Biochemist: The target is a putative enzyme from Acidobacteriota, possibly one domain of it: MTRSHRSMSANVNQHGATVNETRIRVRYAETDQMGVVYHANHFIWFEVGRVELLRRLGFTYKDMEREDDCFIAVVDARCRYKAPVHYDDEVVVRTYLKHVREKVIHFGYELRRADTGELLAEGETAHIVANAKMKPRALPEKYMNAFRAAVGK
The binder is a 90-residue minibinder, and the first parent sequence is: MKKKKKELYLKIPLSGFNGINVKNAQQAFLSKIAELYKGDSVSISFPNADDDETLEIKVTFESEDGDFSEEEALKIFKEATEEMIKVLKS

A model of the two together, with the target as the first chain:
């Protein structure tokens, strides 16, 4: 069964970056015996948010990889867990681009409780731009232009 | 106040592995670390991701007030490495 994670609205954070919001309902299978969400789910949720942010900007991983030989490979990932997430909670993943460089892309993430706005976790990932053989390459210009606009400089 | 930091590092030569599996192996490592770690924060870095001859991995576990032993950190790191290697061999 596919969990709902579609974007709710376009927002801009305090630094002018485009923020994509993805809502997720936490399912029992995602929790331990005490109903607390496993830490692994946070990185999965971050990935969902990242995919949806790119889609909002007009791109999919599939098209980038197949049409431009352009892969975004994780090189750093960090999560700070602030409060527990429980079965049947509804959470919002707020995803944005922190920085974009010729060959490096940084994403930021906030996980918030949908009804109260409580910060549940925050995270960051950094990615290299590479070809299928994992050799670094420059981010093609069409992606660079869109990403720079989304960073909100 | 009692913030504890555990850093672990590994470097794996990529010779003999399928190059296209490296991305999937990195993801498998990330997922396994996150599955097993229960502390306050975790950072995972692949410092030489642009090097097609080696894969370097650095993990930093950080826990405020929690008790997270060096033995537990090594166990988690070892299990994540084993999962990654399974993907590299596939």
């Amino acid at each position: 069964m596919t969990r709902s994670h579609r974007s709710m609205s376009a927002n801009v954070n305090q630094h002018g970056a485009t923020v994509n919001e993805t809502r997720i309902r936490v399912r029992y299978a995602e929790t331990d015996q005490m109903g607390v969400v496993y830490h692994a789910n946070h990185f999965i949720w971050f990935e969902v948010g990242r995919v949806e942010l790119l889609r909002r900007l007009g791109f999919t991983y599939k098209d980038m990889e197949r049409e431009d030989d352009c892969f975004i490979a994780v090189v750093d990932a960090r999560c700070r867990y602030k409060a527990p997430v429980h079965y049947d909670d509804e959470v919002v993943v707020r995803t944005y681009l922190k920085h974009v460089r010729e060959k490096v892309i940084h994403f930021g993430y906030e996980l918030r409780r949908a009804d109260t706005g409580e910060l549940l976790a925050e995270g960051e990932t950094a990615h290299i731009v590479a070809n299928a053989k994992m050799k670094p390459r420059a981010l093609p210009e069409k992606y660079m232009n869109a990403f720079r606009a989304a960073v909100g400089k | 106040m009692k913030k504890k930091k555990k850093e672990l590092y590994l470097k794996i030569p990529l010779s003999g592995f399928n190059g296209i599996n490296v991305k999937n192996a990195q993801q498998a490592f990330l997922s396994k670390i996150a599955e097993l770690y229960k502390g306050d924060s975790v950072s995972i870095s692949f410092p030489n991701a642009d090097d097609d001859e080696t894969l370097e991995i650095k993990v930093t576990f950080e826990s405020e007030d929690g008790d997270f032993s060096e033995e537990e950190a090594l166990k988690i790191f070892k299990e994540a490495t084993e999962e990654m290697i399974k993907v590299l061999k596939s």
Where do they meet?

Structural biologist: Mostly along an edge strand of the target. Binder strand 2 pairs with it, through backbone hydrogen bonds from Asp40, Val42 and Ile44 to target Tyr81, Cys79 and Ala77. Binder helix 1 lies alongside, with Leu30 against target Val74 and Ala77, and Ala34 against target Ala40 and Phe43. Charged pairs sit around the rim: binder Lys23 with target Glu65, Asp52 with Lys135, and Glu62 with Arg78. All of this is computed: no laboratory measurement exists, and each effect below is called from how a structure prediction model scores the interface.

Biochemist: The first round is Leu10Ala/Thr60Ile, on strands 1 and 3. What happens?

Structural biologist: The pair is a better predicted binder, so both substitutions enter the parent sequence. Neither position touches the target before or after, so the contacts don't explain the gain. An effect on the binder's own fold is possible, but unproven.

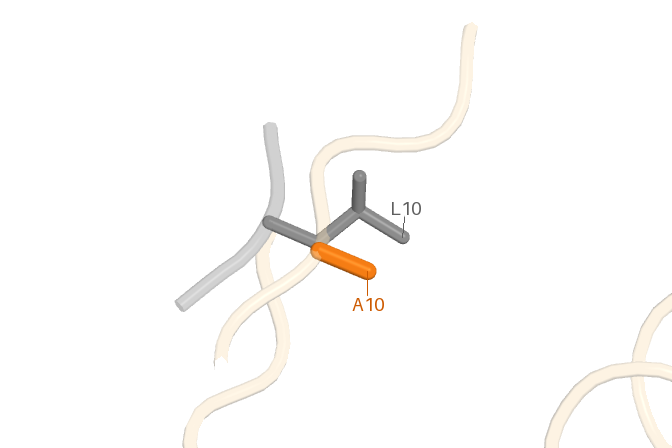
Leu10Ala in close-up, old side chain gray and new one orange, with no target residue (blue in these views) near enough to draw. The close-ups each come from a single predicted structure, whose polar contacts are dashed; the text goes by what most predictions agree on, which may be fewer bonds.

Biochemist: Next is Ser31Val/Ala34Tyr, both on helix 1.

Structural biologist: The modelled interface deteriorates badly, and the parent sequence stays. Ser31 had rested on target Ile44 and Ala34 on target Phe43; now the model finds no dependable arrangement, so there are no new contacts to read. Tyrosine is far bulkier than alanine, and crowding against Phe43 is a reasonable inference, though the two changes came together.

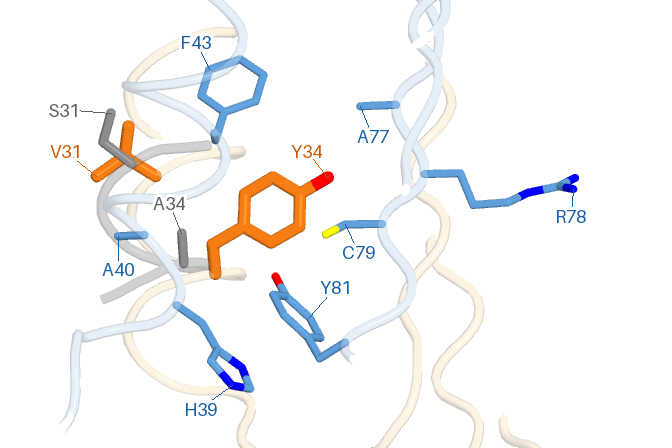
Ser31Val and Ala34Tyr near target Ala40, Phe43, Ala77 and Tyr81.

Biochemist: Then Ser31Asn, joined by Gly39Lys in the loop after helix 1?

Structural biologist: This one is also predicted to bind much more weakly, and it is dropped. Ser31 had its contact with target Ile44, while Gly39 only grazed target Tyr81. Again no reliable pose emerges. Lysine puts a long, charged side chain where there was none, which may be the trouble, but this round cannot separate it from Ser31Asn.

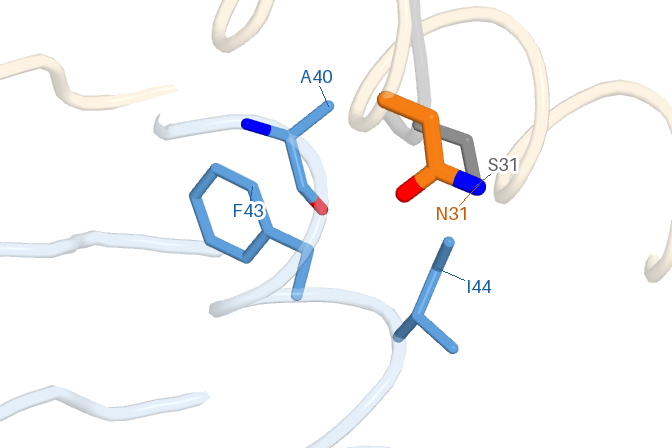
Ser31Asn near target Ala40, Phe43 and Ile44.

Biochemist: Asp40Ser/Val42Pro moves to strand 2, in the pairing itself.

Structural biologist: It is expected to hurt, and severely; the parent sequence is unchanged. Asp40 and Val42 had backbone hydrogen bonds with target Tyr81 and Cys79, and Val42 also covered target Phe43. The docked arrangement is lost. Proline has no backbone N–H to offer a strand partner, so Val42Pro is a likely culprit, though not an isolated one.

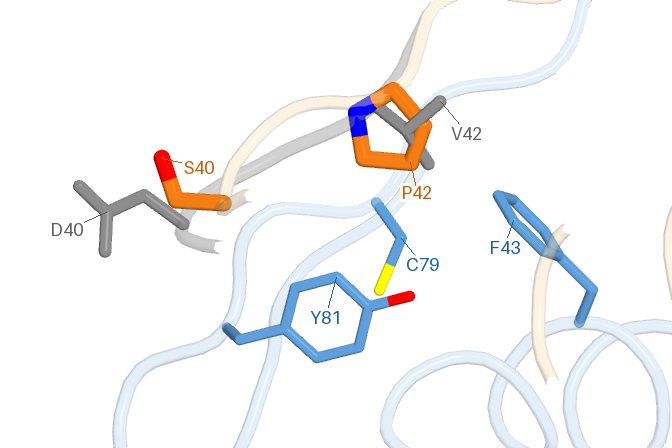
Asp40Ser and Val42Pro near target Phe43, Cys79 and Tyr81.

Biochemist: The fifth round changes three helix 1 residues: Gln27Asn/Leu30Ala/Glu35Leu.

Structural biologist: The triple is a poorer predicted binder and is not kept. Leu30 had filled the space over target Phe43, Val74 and Ala77; Ala30 only brushes Phe43. Asn27 loses slight contacts with target Phe43, Glu47 and Arg50, and Leu35 trades target His39 for a light touch on Tyr38. The Lys23–Glu65 salt bridge goes too. Lost nonpolar surface at position 30 may contribute, but the blame stays shared.

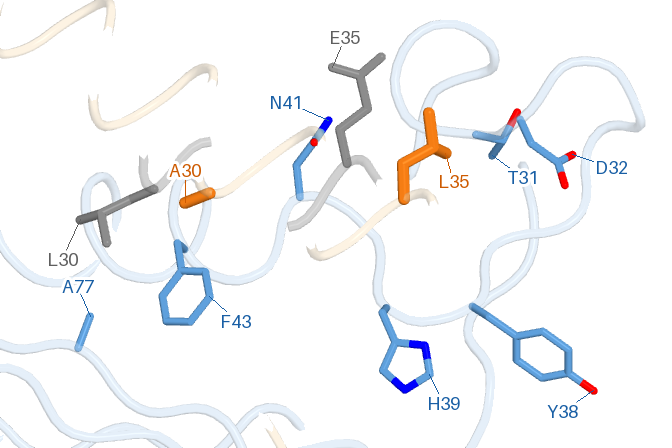
Leu30Ala and Glu35Leu near target Tyr38, His39, Phe43 and Ala77.

Biochemist: What about Asp50Ser alone, in a loop?

Structural biologist: The prediction hardly moves, so the parent sequence stands. Asp50 sits against target Pro136, and Ser50 does the same. The aspartate makes no salt bridge here, which may be why its charge isn't missed.

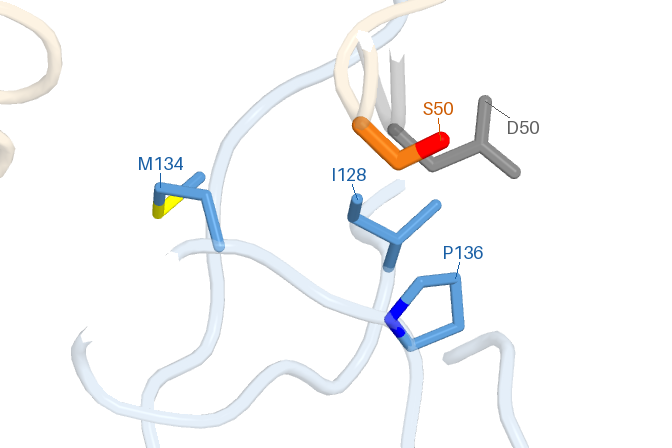
Asp50Ser near target Ile128, Met134 and Pro136.

Biochemist: Back to helix 1, with Leu30Asn/Ala34Val/Glu35Asp.

Structural biologist: The modelled interface collapses, and the substitutions are discarded. Before, Leu30 covered target Phe43, Val74 and Ala77, Ala34 met Phe43, and Glu35 met His39. No trustworthy new contacts replace them. Asparagine puts a polar group into a greasy patch, a plausible cause, but Ala34Val also adds bulk and the round doesn't divide the loss.

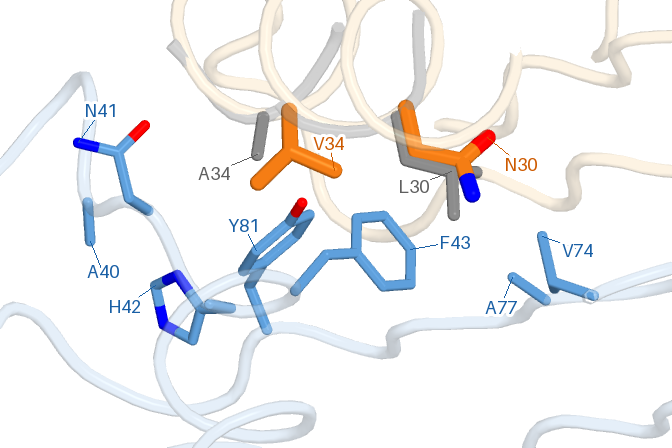
Leu30Asn and Ala34Val, laid onto the earlier design's pose, near target Phe43, Val74, Ala77 and Tyr81.

Biochemist: Now a single substitution in the middle of strand 2: Ile44Gln.

Structural biologist: It is predicted to bind far more weakly, and this time one residue carries the whole effect. Ile44 covers target Phe43 while its backbone pairs with target Ala77. With glutamine the model no longer settles on a pose. The inference is that a polar side chain suits the nonpolar Phe43 poorly.

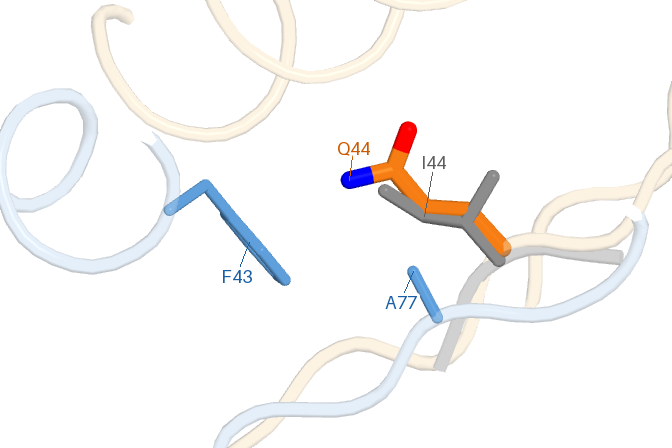
Ile44Gln near target Phe43 and Ala77.

Biochemist: And Ile44His, at the same spot? Histidine is at least a ring.

Structural biologist: The outcome is again much worse, and Ile44 remains. The same contacts with target Phe43 and Ala77 are at stake, and once more no dependable arrangement appears. Histidine's ring is polar, so this fits the same reading as glutamine: a nonpolar side chain is favored here.

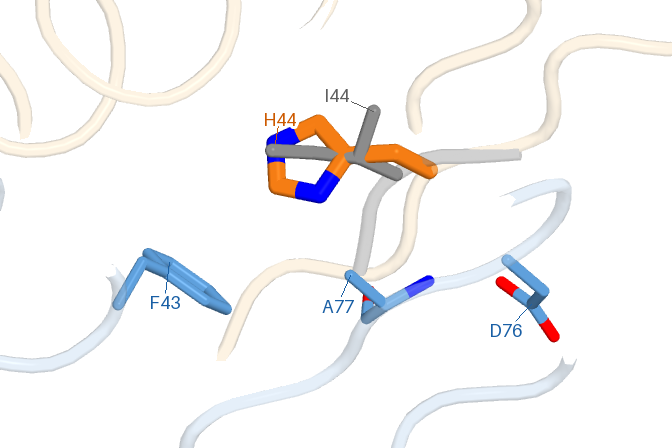
Ile44His near target Phe43, Asp76 and Ala77.

Biochemist: Val42Trp comes next, alone, two residues back along the strand.

Structural biologist: It is predicted to bind far more tightly and joins the parent sequence. Valine reached only target Phe43. Tryptophan keeps that contact and the backbone pairing with Cys79, then spreads over target Ala77, Arg78, Cys79 and Tyr81, with a hydrogen bond to Tyr81. Lys23 gives up its salt bridge with Glu65 but gains contact with target Ala73 and Met134. The broad aromatic surface probably accounts for the gain.

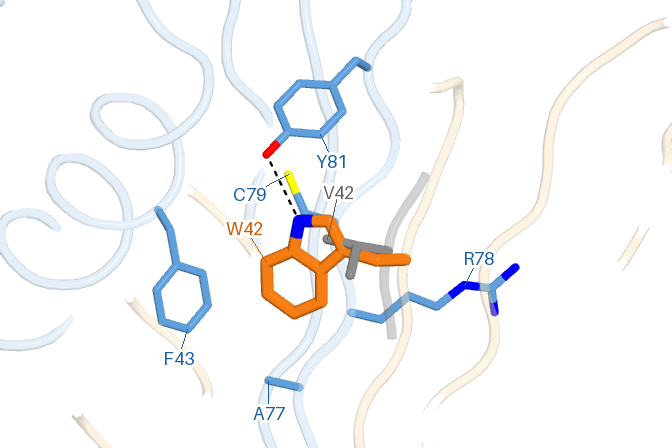
Val42Trp near target Phe43, Ala77, Arg78, Cys79 and Tyr81.

Biochemist: With Trp42 in place, Ser31Asn returns, now with Ser41Glu on strand 2.

Structural biologist: The modelled interface improves, and both are carried forward. Ser41 merely lay against target Arg80; Glu41 also forms a salt bridge with it, a sensible match of opposite charges. Asn31 only skims target Phe43. Elsewhere Ile20 reaches target Phe71, and the Gln26 side chain hydrogen-bonds to the backbone of Val74. The salt bridge is the clearest new feature, but the credit is shared.

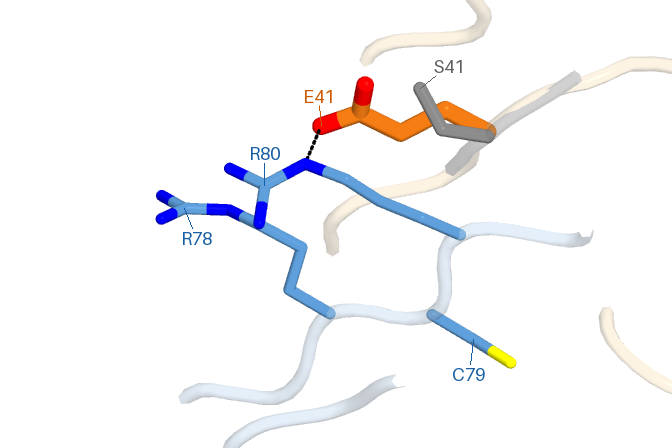
Ser41Glu near target Arg78, Cys79 and Arg80.

Biochemist: Suppose position 42 goes back to valine: Trp42Val, plus Ser69Thr in a distant loop.

Structural biologist: That is a far poorer predicted binder, so Trp42 stays. Val42 keeps target Phe43 and the Cys79 pairing but loses the wider contacts and the hydrogen bond to Tyr81. Residue 69 touches nothing on the target either way, so the lost aromatic surface is the likelier reason, though not a proven one.

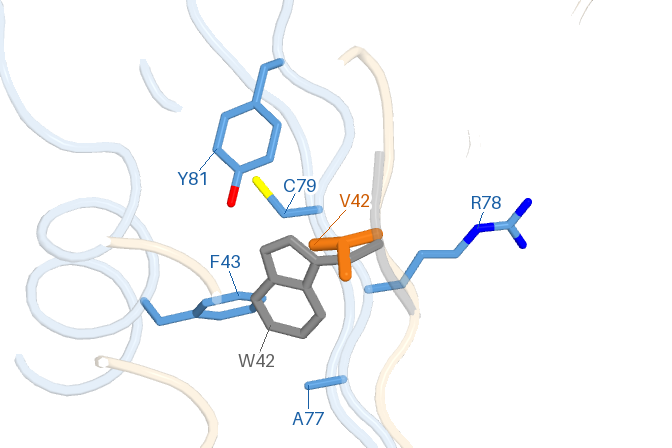
Trp42Val near target Phe43, Ala77, Arg78, Cys79 and Tyr81.

Biochemist: Gln26Leu/Ala34Leu/Ser45Val makes three positions more greasy at once.

Structural biologist: It is expected to hurt badly and is rejected. Gln26 had its hydrogen bond to the backbone of target Val74, Ala34 a backbone pairing with target Ala40, and Ser45 slight contact with Val75 and Asp76. None can be traced afterwards. Leucine cannot replace glutamine's side-chain hydrogen bond, and Ala34Leu adds bulk; either could matter.

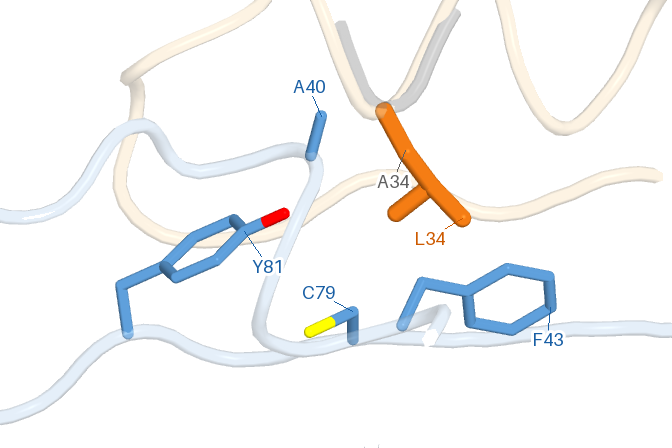
Ala34Leu, laid onto the earlier design's pose, near target Ala40, Phe43, Cys79 and Tyr81.

Biochemist: Ile20Val/Lys23Glu/Lys38Ala trims one side chain, reverses a charge and removes another.

Structural biologist: The trio is predicted to bind more weakly, and the parent sequence holds. Ile20 had covered target Phe71 and Ala132; the smaller Val20 just skims Ala132 and Met134. Glu23 still lies on target Ala73 and Met134, and residue 38 grazes His39 as before. Reduced nonpolar cover at position 20 is the visible loss, though a negative charge near target Glu65 may also count.

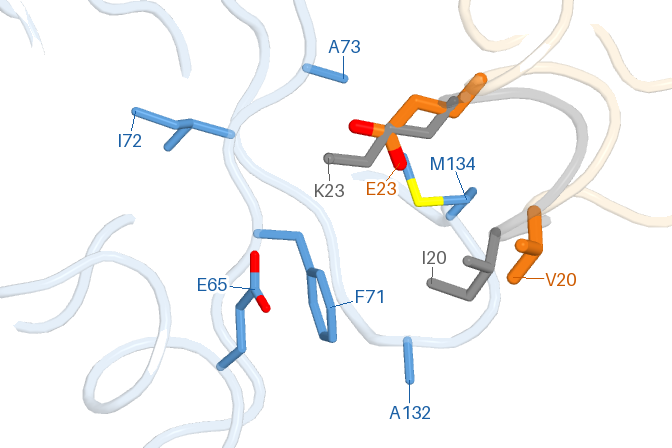
Ile20Val and Lys23Glu near target Glu65, Phe71, Ala73, Ala132 and Met134.

Biochemist: Would another aromatic do at 42? This round is Trp42Tyr/Ser43Ala/Asp50Ile.

Structural biologist: The prediction falls a long way, and none of the three is kept. Tyr42 still meets target Phe43 and Cys79, but loses Ala77, Arg78 and Tyr81, including the hydrogen bond. Ala43 stays against Arg78, while Ile50 swaps Pro136 for target Ile128 and Met134. Tyrosine's smaller ring system may cover too little, but three changes are mixed here.

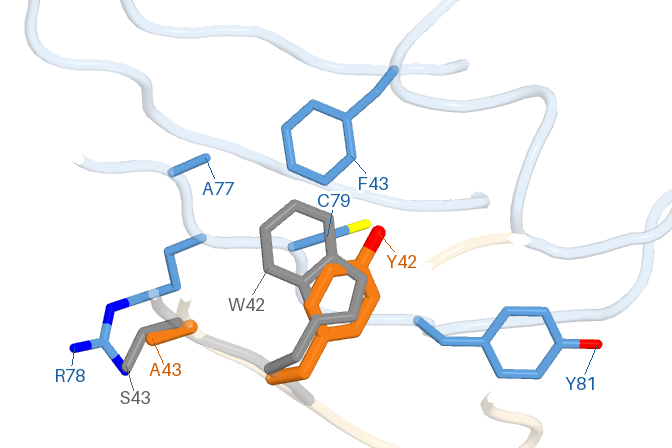
Trp42Tyr and Ser43Ala near target Phe43, Ala77, Arg78, Cys79 and Tyr81.

Biochemist: Ala34Gly/Trp42Val/Ala49Ile puts valine at 42 again, in new company.

Structural biologist: The combination is a better predicted binder and becomes the parent sequence. Val42 keeps target Phe43, Tyr81 and the Cys79 pairing, with less cover than tryptophan. Gly34 gives up its backbone bond with target Ala40. Ile49 adds Ile128 to its contact with Val75, the Lys23–Glu65 salt bridge returns, and Gln27 meets target Glu47 and Arg50. These gains may outweigh the loss at 42, but nothing isolates any one substitution.

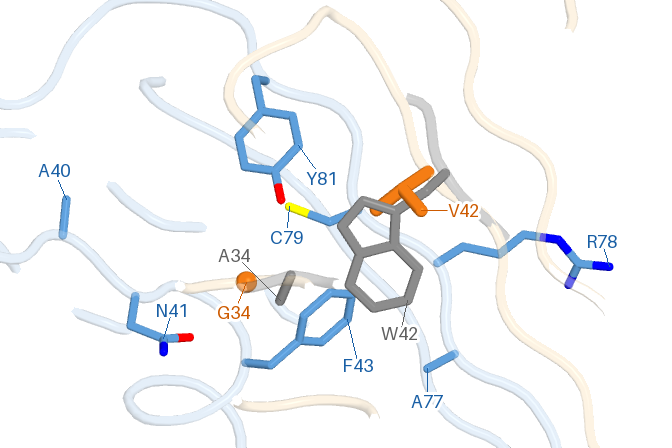
Ala34Gly and Trp42Val near target Ala40, Phe43, Ala77, Cys79 and Tyr81.

Biochemist: From there, Gly34Ser/Val42Ala alters the same two positions.

Structural biologist: The modelled interface deteriorates, so Gly34 and Val42 remain. Ser34 does gain contacts, lying on target Asn41 and Phe43 with side-chain hydrogen bonds to the backbone of His42 and Phe43. Ala42, however, keeps only its backbone bond with Cys79. Losing valine's nonpolar cover over Phe43 and Tyr81 is a fair explanation, but the pair was not split.

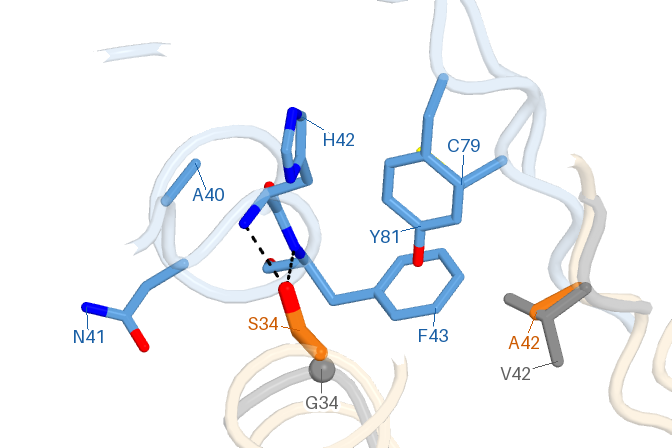
Gly34Ser and Val42Ala near target Asn41, His42, Phe43, Cys79 and Tyr81.

Biochemist: And Gly34His by itself?

Structural biologist: It is predicted to bind much more weakly, and glycine stays. His34 actually touches more: target Ala40, Phe43 and Tyr81, with a hydrogen bond to Tyr81. Meanwhile Lys23 loses target Phe71 and Ala73, and Gln27 loses Glu47. The likely reading is that a large side chain here costs helix 1 contacts elsewhere.

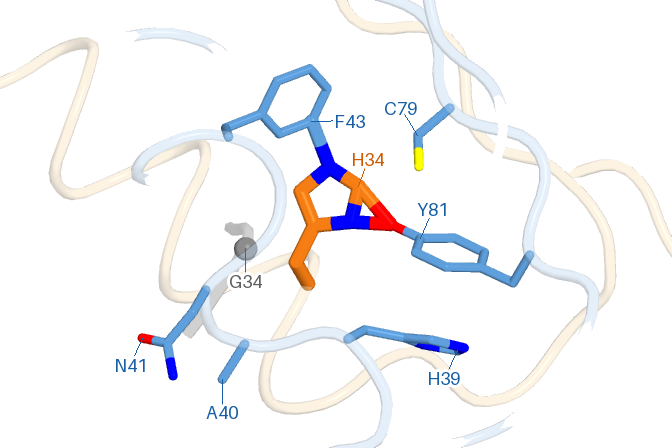
Gly34His near target Ala40, Asn41, Phe43 and Tyr81.

Biochemist: Which sequence stands as the overall best, and what does it teach?

Structural biologist: The one from the Ala34Gly/Trp42Val/Ala49Ile round, predicted to bind far more tightly than the start: MKKKKKELYAKIPLSGFNGINVKNAQQAFLNKIGELYKGDEVSISFPNIDDDETLEIKVIFESEDGDFSEEEALKIFKEATEEMIKVLKS

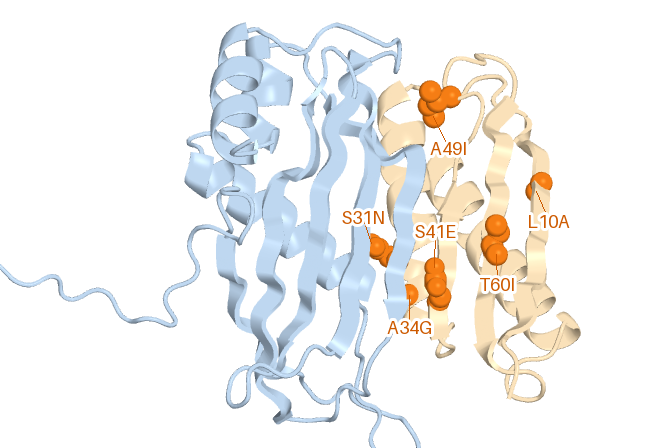
The whole final complex, target pale blue and binder pale orange, with side chains that differ from the start as orange spheres.

Biochemist: So what does this target want from a binder?

Structural biologist: The predictions favor a strand that pairs with target Ala77, Cys79 and Tyr81, carrying nonpolar side chains over Phe43. Position 44 gives the firmest lesson: keep isoleucine, since glutamine and histidine each fail alone. Position 42 wants nonpolar cover and an intact backbone pairing. Tryptophan beats valine in one setting, yet valine sits in the best design, so the choice depends on its neighbors.

On helix 1, keep position 34 very small. Histidine fails there alone, and every round with tyrosine, valine, leucine or serine also loses, though in mixed company. Leucine at 30 looks valuable against Phe43, Val74 and Ala77, again from combined rounds.

At the rim, match charges: glutamate at 41 for target Arg80, lysine at 23 for Glu65, aspartate at 52 for Lys135. The first came with another substitution, and the last was never varied. Isoleucine at 49 suits Val75 and Ile128, with its own share of the gain unknown. Position 50 tolerates serine. Avoid polar side chains over Phe43 and bulk at 34, and don't count contacts alone: His34 gains several and still scores as a much poorer predicted binder.